# Nanobody variants against an Agaricomycetes protein

The target is a ribosomal protein/NADH dehydrogenase domain-containing protein from Agaricomycetes.

Target sequence: MSSFAKALSPAVREIRILCCQTGHASAGARQFITTHYPTLKQHNPDLPILIRQAKGTPARIFARFERGQEKHIEVEGLSASDVGSKLAQLLNFS

Starting nanobody, numbered sequentially along the chain: EVQLVESGGGLVQAGGSLRLFCAASGFNFSIARMAWLRQAPGKRREWVAYIFIGSSPKYADSVRDRFTISRDNAKNTVSLQMNSLKPEDTAIYFCAAELEYDDSPGSFDVDTDHWGQGTQVTVSS

The predicted pose of the binder on its target:
């Protein structure tokens, strides 16, 4: 699982992380944010990383790339480690 | 439901100290952006201090070096230590939360939908 301890590709223009405020199925996504948000910002200070906790929202992560392309991953029910692995795959981060 | 309950307000002489507390529930506290706002009589609500994961606390210039915001994720509380209080610090102090945010610059959205009933702080000369 990636530690996100280096800069992402400059093609990545925005990350948006959605999760439920209290639901158990978002616990991994919330833990991923707690663990990795500081490192992501440290190595990508100009990259917008939007956090959205809302009632009843399934856990999802969207990435917007250059030329307006957007992709997402479903992370509902995943552990924090698995959330990190899926995000690294989405971002082509190794 | 999101709930924010402030306590610790009161009357204090200029130069004194006071500590405010906020109990939070109904959302994930550790990933929210938490703040203290205040509203003096006849004035607009202004942010005072805020704190969130991955960065140092931020303070309005008027309270820098006198106030300290801190959070306790285990107890879902945020507190504001206020030292060297001045009469112009007299206001209702509100605990506030942003559950949806980006990492934009240096201010807190005073129009957030999540804030408490407030606690009165009165600083006498």

Every structure here is modeled, and every effect on binding is a prediction rather than a measurement.

## 1. Gly26His

In the binder's CDR1 loop, Gly26 hydrogen-bonds through its backbone to target Gln21. Would histidine tighten or loosen the grip?

Result: Loosen it, by prediction, so we keep the starting design. His26 loses the bond and only grazes target Gln21 and Thr22. Glycine may permit a backbone shape that histidine disfavors.

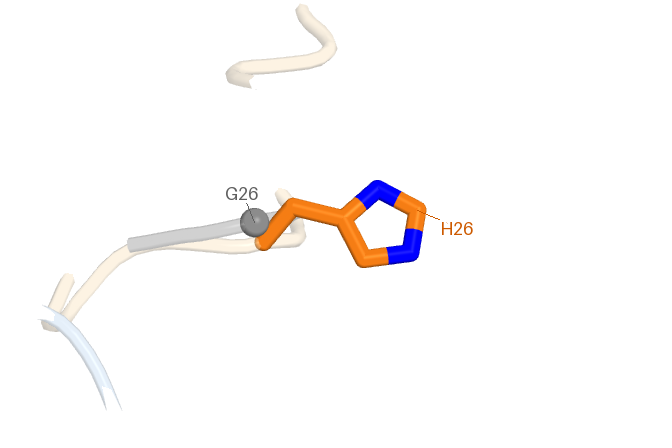
Gly26His, old side chain gray and new orange, with no target residue (blue in other close-ups) near enough to draw. Here and below, any dashes link polar atoms that lie close in one sampled model; the description keeps to bonds found in a majority of the models.

## 2. Leu99Gln

CDR3's Leu99 rests against target Gln21 and Gln53, sharing a backbone hydrogen bond with the latter. We need something at least as good as the best design so far. Does glutamine clear that bar?

Result: No, it is predicted to fall far short. No reliable bound structure emerges. Perhaps a polar amide cannot replace leucine's hydrophobic packing.

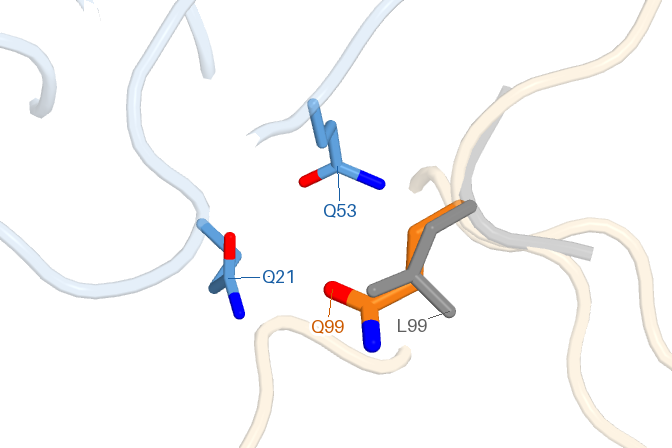
Leu99Gln with target Gln21 and Gln53.

## 3. Leu99Phe+Asp103Leu

The same leucine becomes aromatic, while CDR3's Asp103, which forms a salt bridge with target Lys41, becomes leucine. Is binding enhanced?

Result: No, predicted binding is greatly diminished. The binder's placement is uncertain, and we cannot separate added bulk from lost charge.

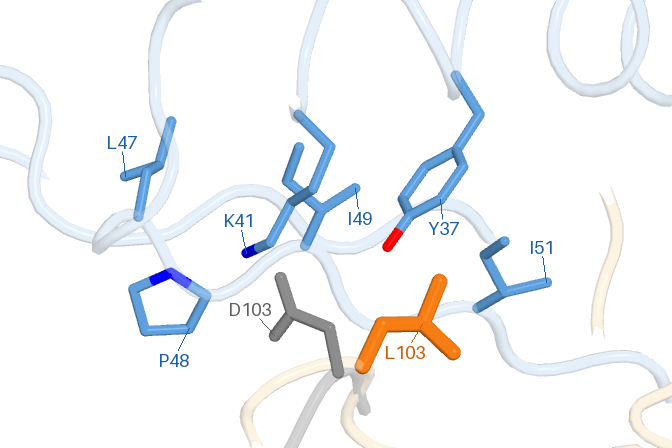
Asp103Leu with nearby target residues, including Tyr37, Lys41 and Ile49.

## 4. Tyr101Phe+Asp103Leu

CDR3's Tyr101 meets target strand residue Ile51 through packing and a backbone hydrogen bond. Would removing its hydroxyl, along with binder Asp103's charge, strengthen or weaken the hold?

Result: Weaken it sharply, the prediction says. With no dependable complex to inspect, neither substitution can be singled out.

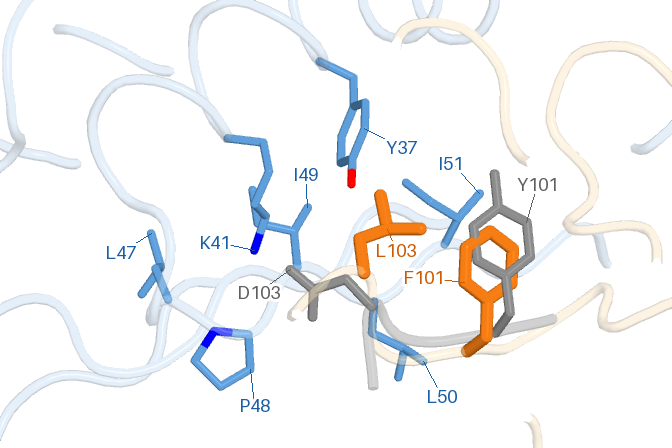
Tyr101Phe+Asp103Leu with target residues including Tyr37, Lys41 and Ile51.

## 5. Asn28Pro+Tyr101Trp

CDR1's Asn28 leans on target Arg30 and makes backbone hydrogen bonds to Gln21 and Gln53. It becomes proline, while binder Tyr101, against target Ile51, becomes tryptophan. Does this variant meet our standard?

Result: Yes, it roughly matches it in predicted binding, but is not carried forward. Pro28 touches target Gln21 and Arg30 without those bonds, and neighboring CDR1 contacts with Gln21 disappear. Trp101 adds packing against target Tyr37 and a backbone bond to Arg52. Gains and losses may cancel.

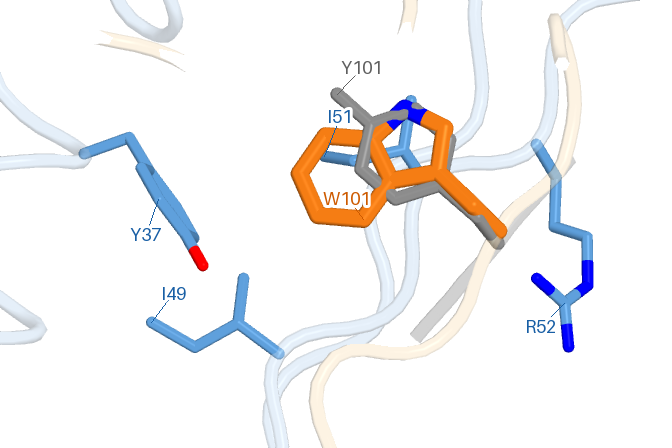
Tyr101Trp with target Tyr37, Ile49, Ile51 and Arg52.

## 6. Ile31Tyr+Gly54Leu

CDR1's Ile31 nestles among target Arg30, Ile33 and Gln53, while CDR2's Gly54 just brushes target Pro38. Does enlarging both improve binding?

Result: No, computed binding drops steeply. No convincing bound arrangement appears, and either larger side chain could be responsible.

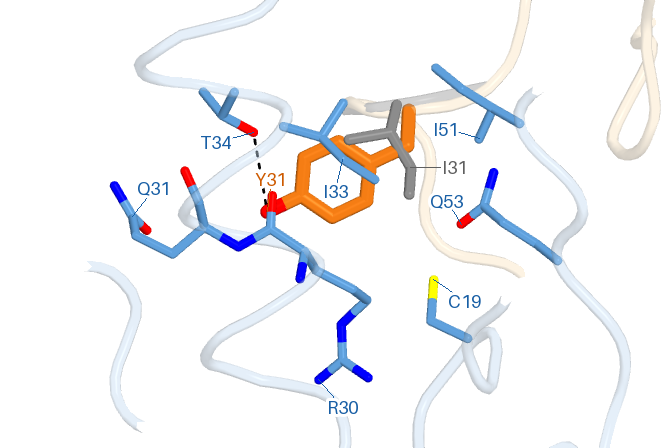
Ile31Tyr among target residues including Arg30, Ile33 and Gln53.

## 7. Ile53Tyr

CDR2's Ile53 lies against Ile33 in a target helix. Would tyrosine tighten or loosen the grip?

Result: Loosen it greatly, as modeled. The binder finds no clear placement, possibly because the long ring fits poorly against the helix.

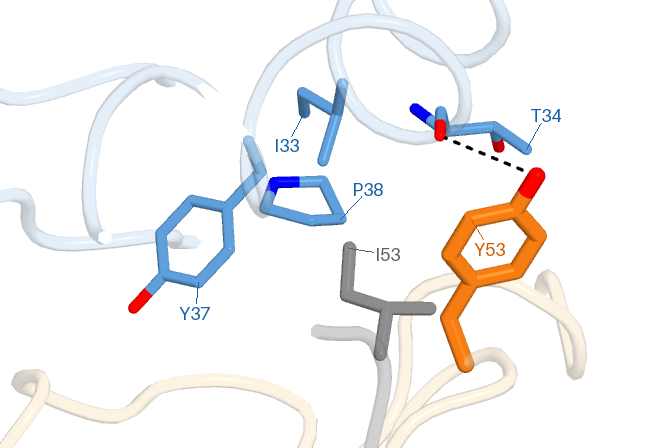
Ile53Tyr with target Ile33, Thr34, Tyr37 and Pro38.

## 8. Gly54Arg

Binder Gly54, scarcely reaching target Pro38, now becomes arginine. Is this at least as good as the best design so far?

Result: Yes, it is predicted to be about equal, and the starting design stays. Arg54 settles against target Pro38, so there seems to be room here but little to gain from that contact.

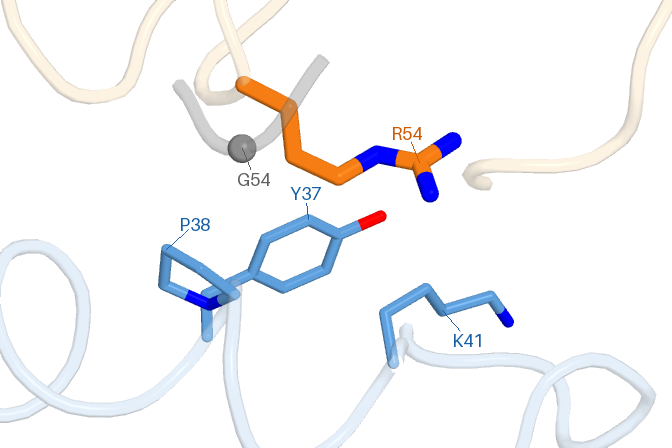
Gly54Arg with target Tyr37, Pro38 and Lys41.

## 9. Ile31Tyr

Now take the binder's Ile31Tyr alone, beside target Arg30, Ile33 and Gln53. Is binding enhanced?

Result: No, it is much diminished in the prediction, again without a trustworthy complex. This substitution could alone explain the outcome of variant 6, probably by crowding a snug site.

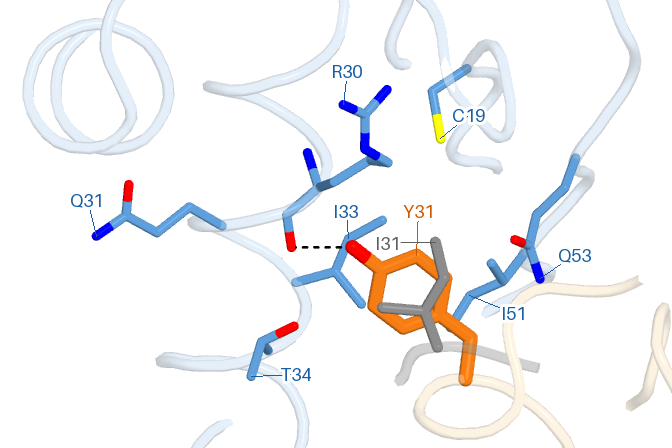
Ile31Tyr with target neighbors including Arg30, Ile33, Ile51 and Gln53.

## 10. Ala32His

CDR1's Ala32 makes only glancing contact with target Gln53. Would histidine firm up the hold or slacken it?

Result: Slacken it badly, by prediction. No reliable structure shows why, though the position may lack space for a ring.

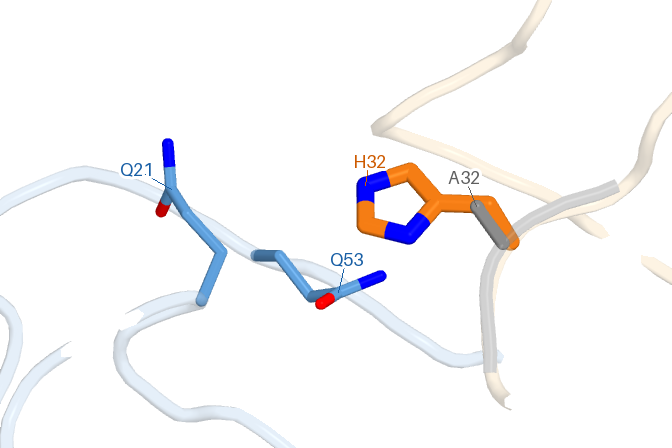
Ala32His with target Gln21 and Gln53.

## 11. Asn28Thr

Recall that binder Asn28 touches target Arg30 and bonds through its backbone to Gln21 and Gln53. Does threonine clear our bar?

Result: Yes, predicted binding surpasses it, and Asn28Thr is carried forward. Thr28 keeps those contacts and adds hydrogen bonds to target Arg30 and the Gln21 backbone. Binder Ser30 also gains one to target Thr34. Threonine's hydroxyl, held close to the main chain, likely helps pin CDR1 in place.

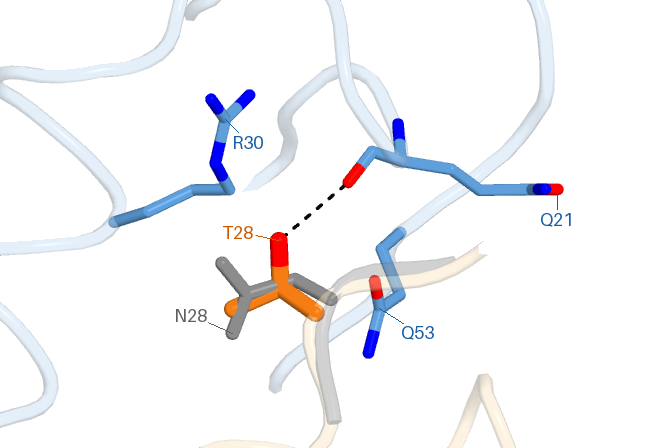
Asn28Thr with target Gln21, Arg30 and Gln53.

## 12. Phe27Gly

CDR1's Phe27 presses against target Gln21. Does removing its side chain enhance binding?

Result: No, expected binding falls sharply. Gly27 merely skims target Thr22, and binder Gly26 and Thr28 lose hydrogen bonds, although CDR3 gains contacts. The ring may brace the whole CDR1 loop.

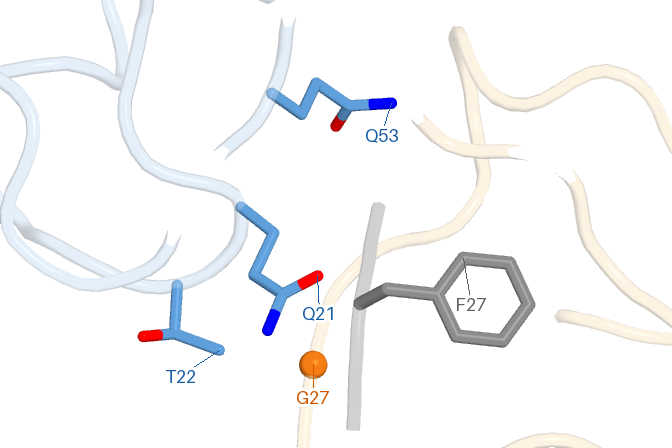
Phe27Gly with target Gln21, Thr22 and Gln53.

## 13. Asp103Leu

In the best design so far, binder Asp103 rests against target Lys41. Would leucine alone tighten or loosen the grip?

Result: Loosen it, in the prediction. Leu103 packs against target Tyr37 and bonds to it through the backbone, while binder Ile53 loses contact with that ring. Binder Asp102 picks up a salt bridge to target Lys41, which hints that this patch favors an acid.

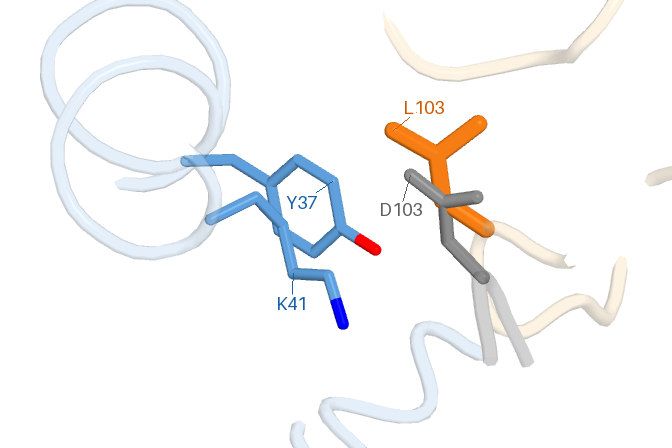
Asp103Leu with target Tyr37 and Lys41.

## 14. Phe27Ser

Return to binder Phe27, against target Gln21. Can a small, polar serine equal the best design so far?

Result: No, its computed binding falls far short. Ser27 hardly reaches target Gln21 and Thr22, and binder Gly26 and Thr28 lose bonds to Gln21. As with glycine, new CDR3 contacts apparently cannot compensate for the missing ring.

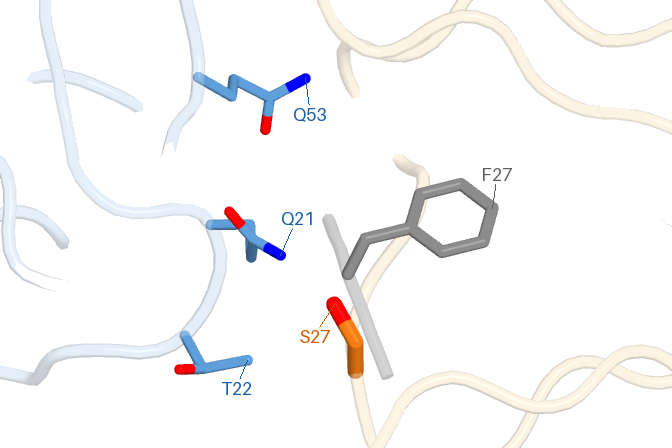
Phe27Ser with target Gln21, Thr22 and Gln53.

## 15. Tyr101Val

Binder Tyr101 both packs against target Ile51 and pairs with its backbone. Is binding enhanced by valine?

Result: Yes, greatly enhanced by prediction, and Tyr101Val joins Asn28Thr. Val101 gives up the packing but keeps the backbone bond. Binder Asp103 trades packing against target Lys41 for packing against Ile49 and hydrogen bonds to Tyr37 and the Ile49 backbone. Compact, strand-favoring valine may help CDR3 lie along the target strand.

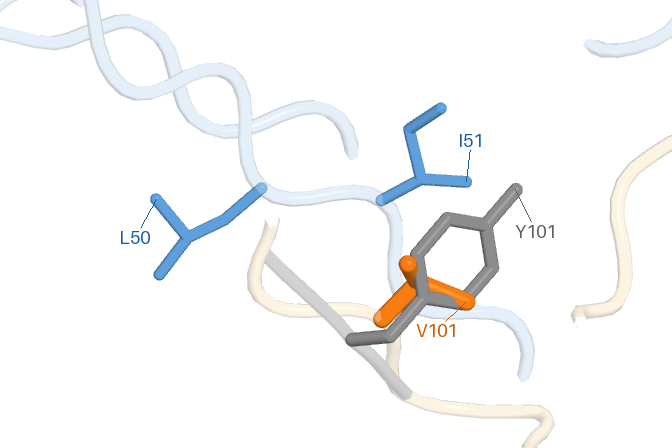
Tyr101Val with target Leu50 and Ile51.

## 16. Ser55Gln+Ser104Thr

CDR2's Ser55 has no lasting contact with the target, and CDR3's Ser104 only grazes target Pro48. Would this pair tighten or loosen the grip?

Result: Tighten it, as modeled, and both are kept. Gln55 hydrogen-bonds to target Tyr37, Thr104 sits against target Pro48, and binder Ile31 now reaches target Ile51. Glutamine's length and threonine's methyl may both help, but neither is tested alone.

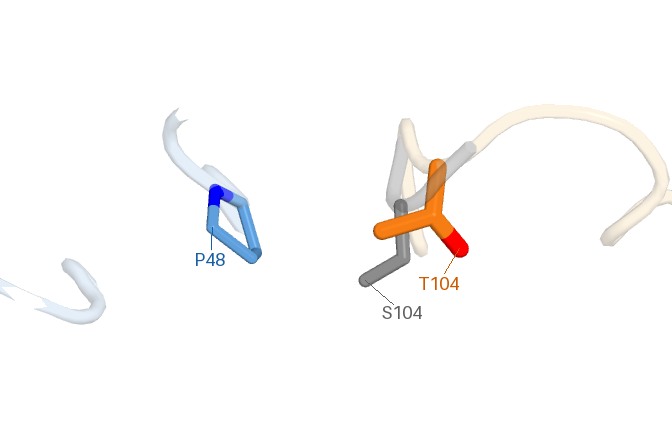
Ser104Thr with target Pro48.

## What this target wants

The best design overall carries Asn28Thr+Ser55Gln+Tyr101Val+Ser104Thr and is predicted to bind far better than the start, with a confidently modeled interface.

Final sequence: EVQLVESGGGLVQAGGSLRLFCAASGFTFSIARMAWLRQAPGKRREWVAYIFIGQSPKYADSVRDRFTISRDNAKNTVSLQMNSLKPEDTAIYFCAAELEVDDTPGSFDVDTDHWGQGTQVTVSS

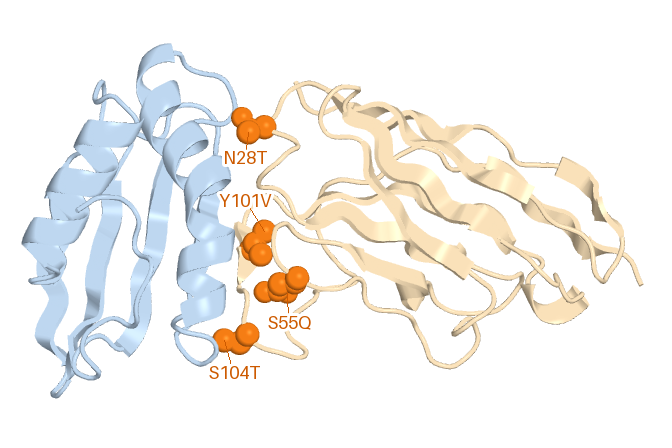
The final complex, target pale blue and binder pale orange, with side chains that differ from the start as orange spheres.

In CDR1, the predictions favor glycine at 26, phenylalanine's ring at 27 and threonine's hydroxyl at 28, all engaging target Gln21, plus a compact hydrophobic isoleucine at 31 between the target's helix and strand. In CDR2, the favored design surrounds target Tyr37 with hydrophobic Phe52 and Ile53 and polar Gln55.

In CDR3, the predictions favor aliphatic Leu99 and Val101, whose backbones pair with target Gln53 and Ile51. The binder's acidic Glu100 and Asp103 meet target Arg52 and Lys41, and its Thr104 covers target Pro48.

The predictions argue against shrinking binder Phe27, putting rings at 26, 31, 32 or 53, swapping Leu99 for glutamine, or replacing Asp103 with leucine. They tend to favor side chains that fit while preserving the backbone hydrogen bonds.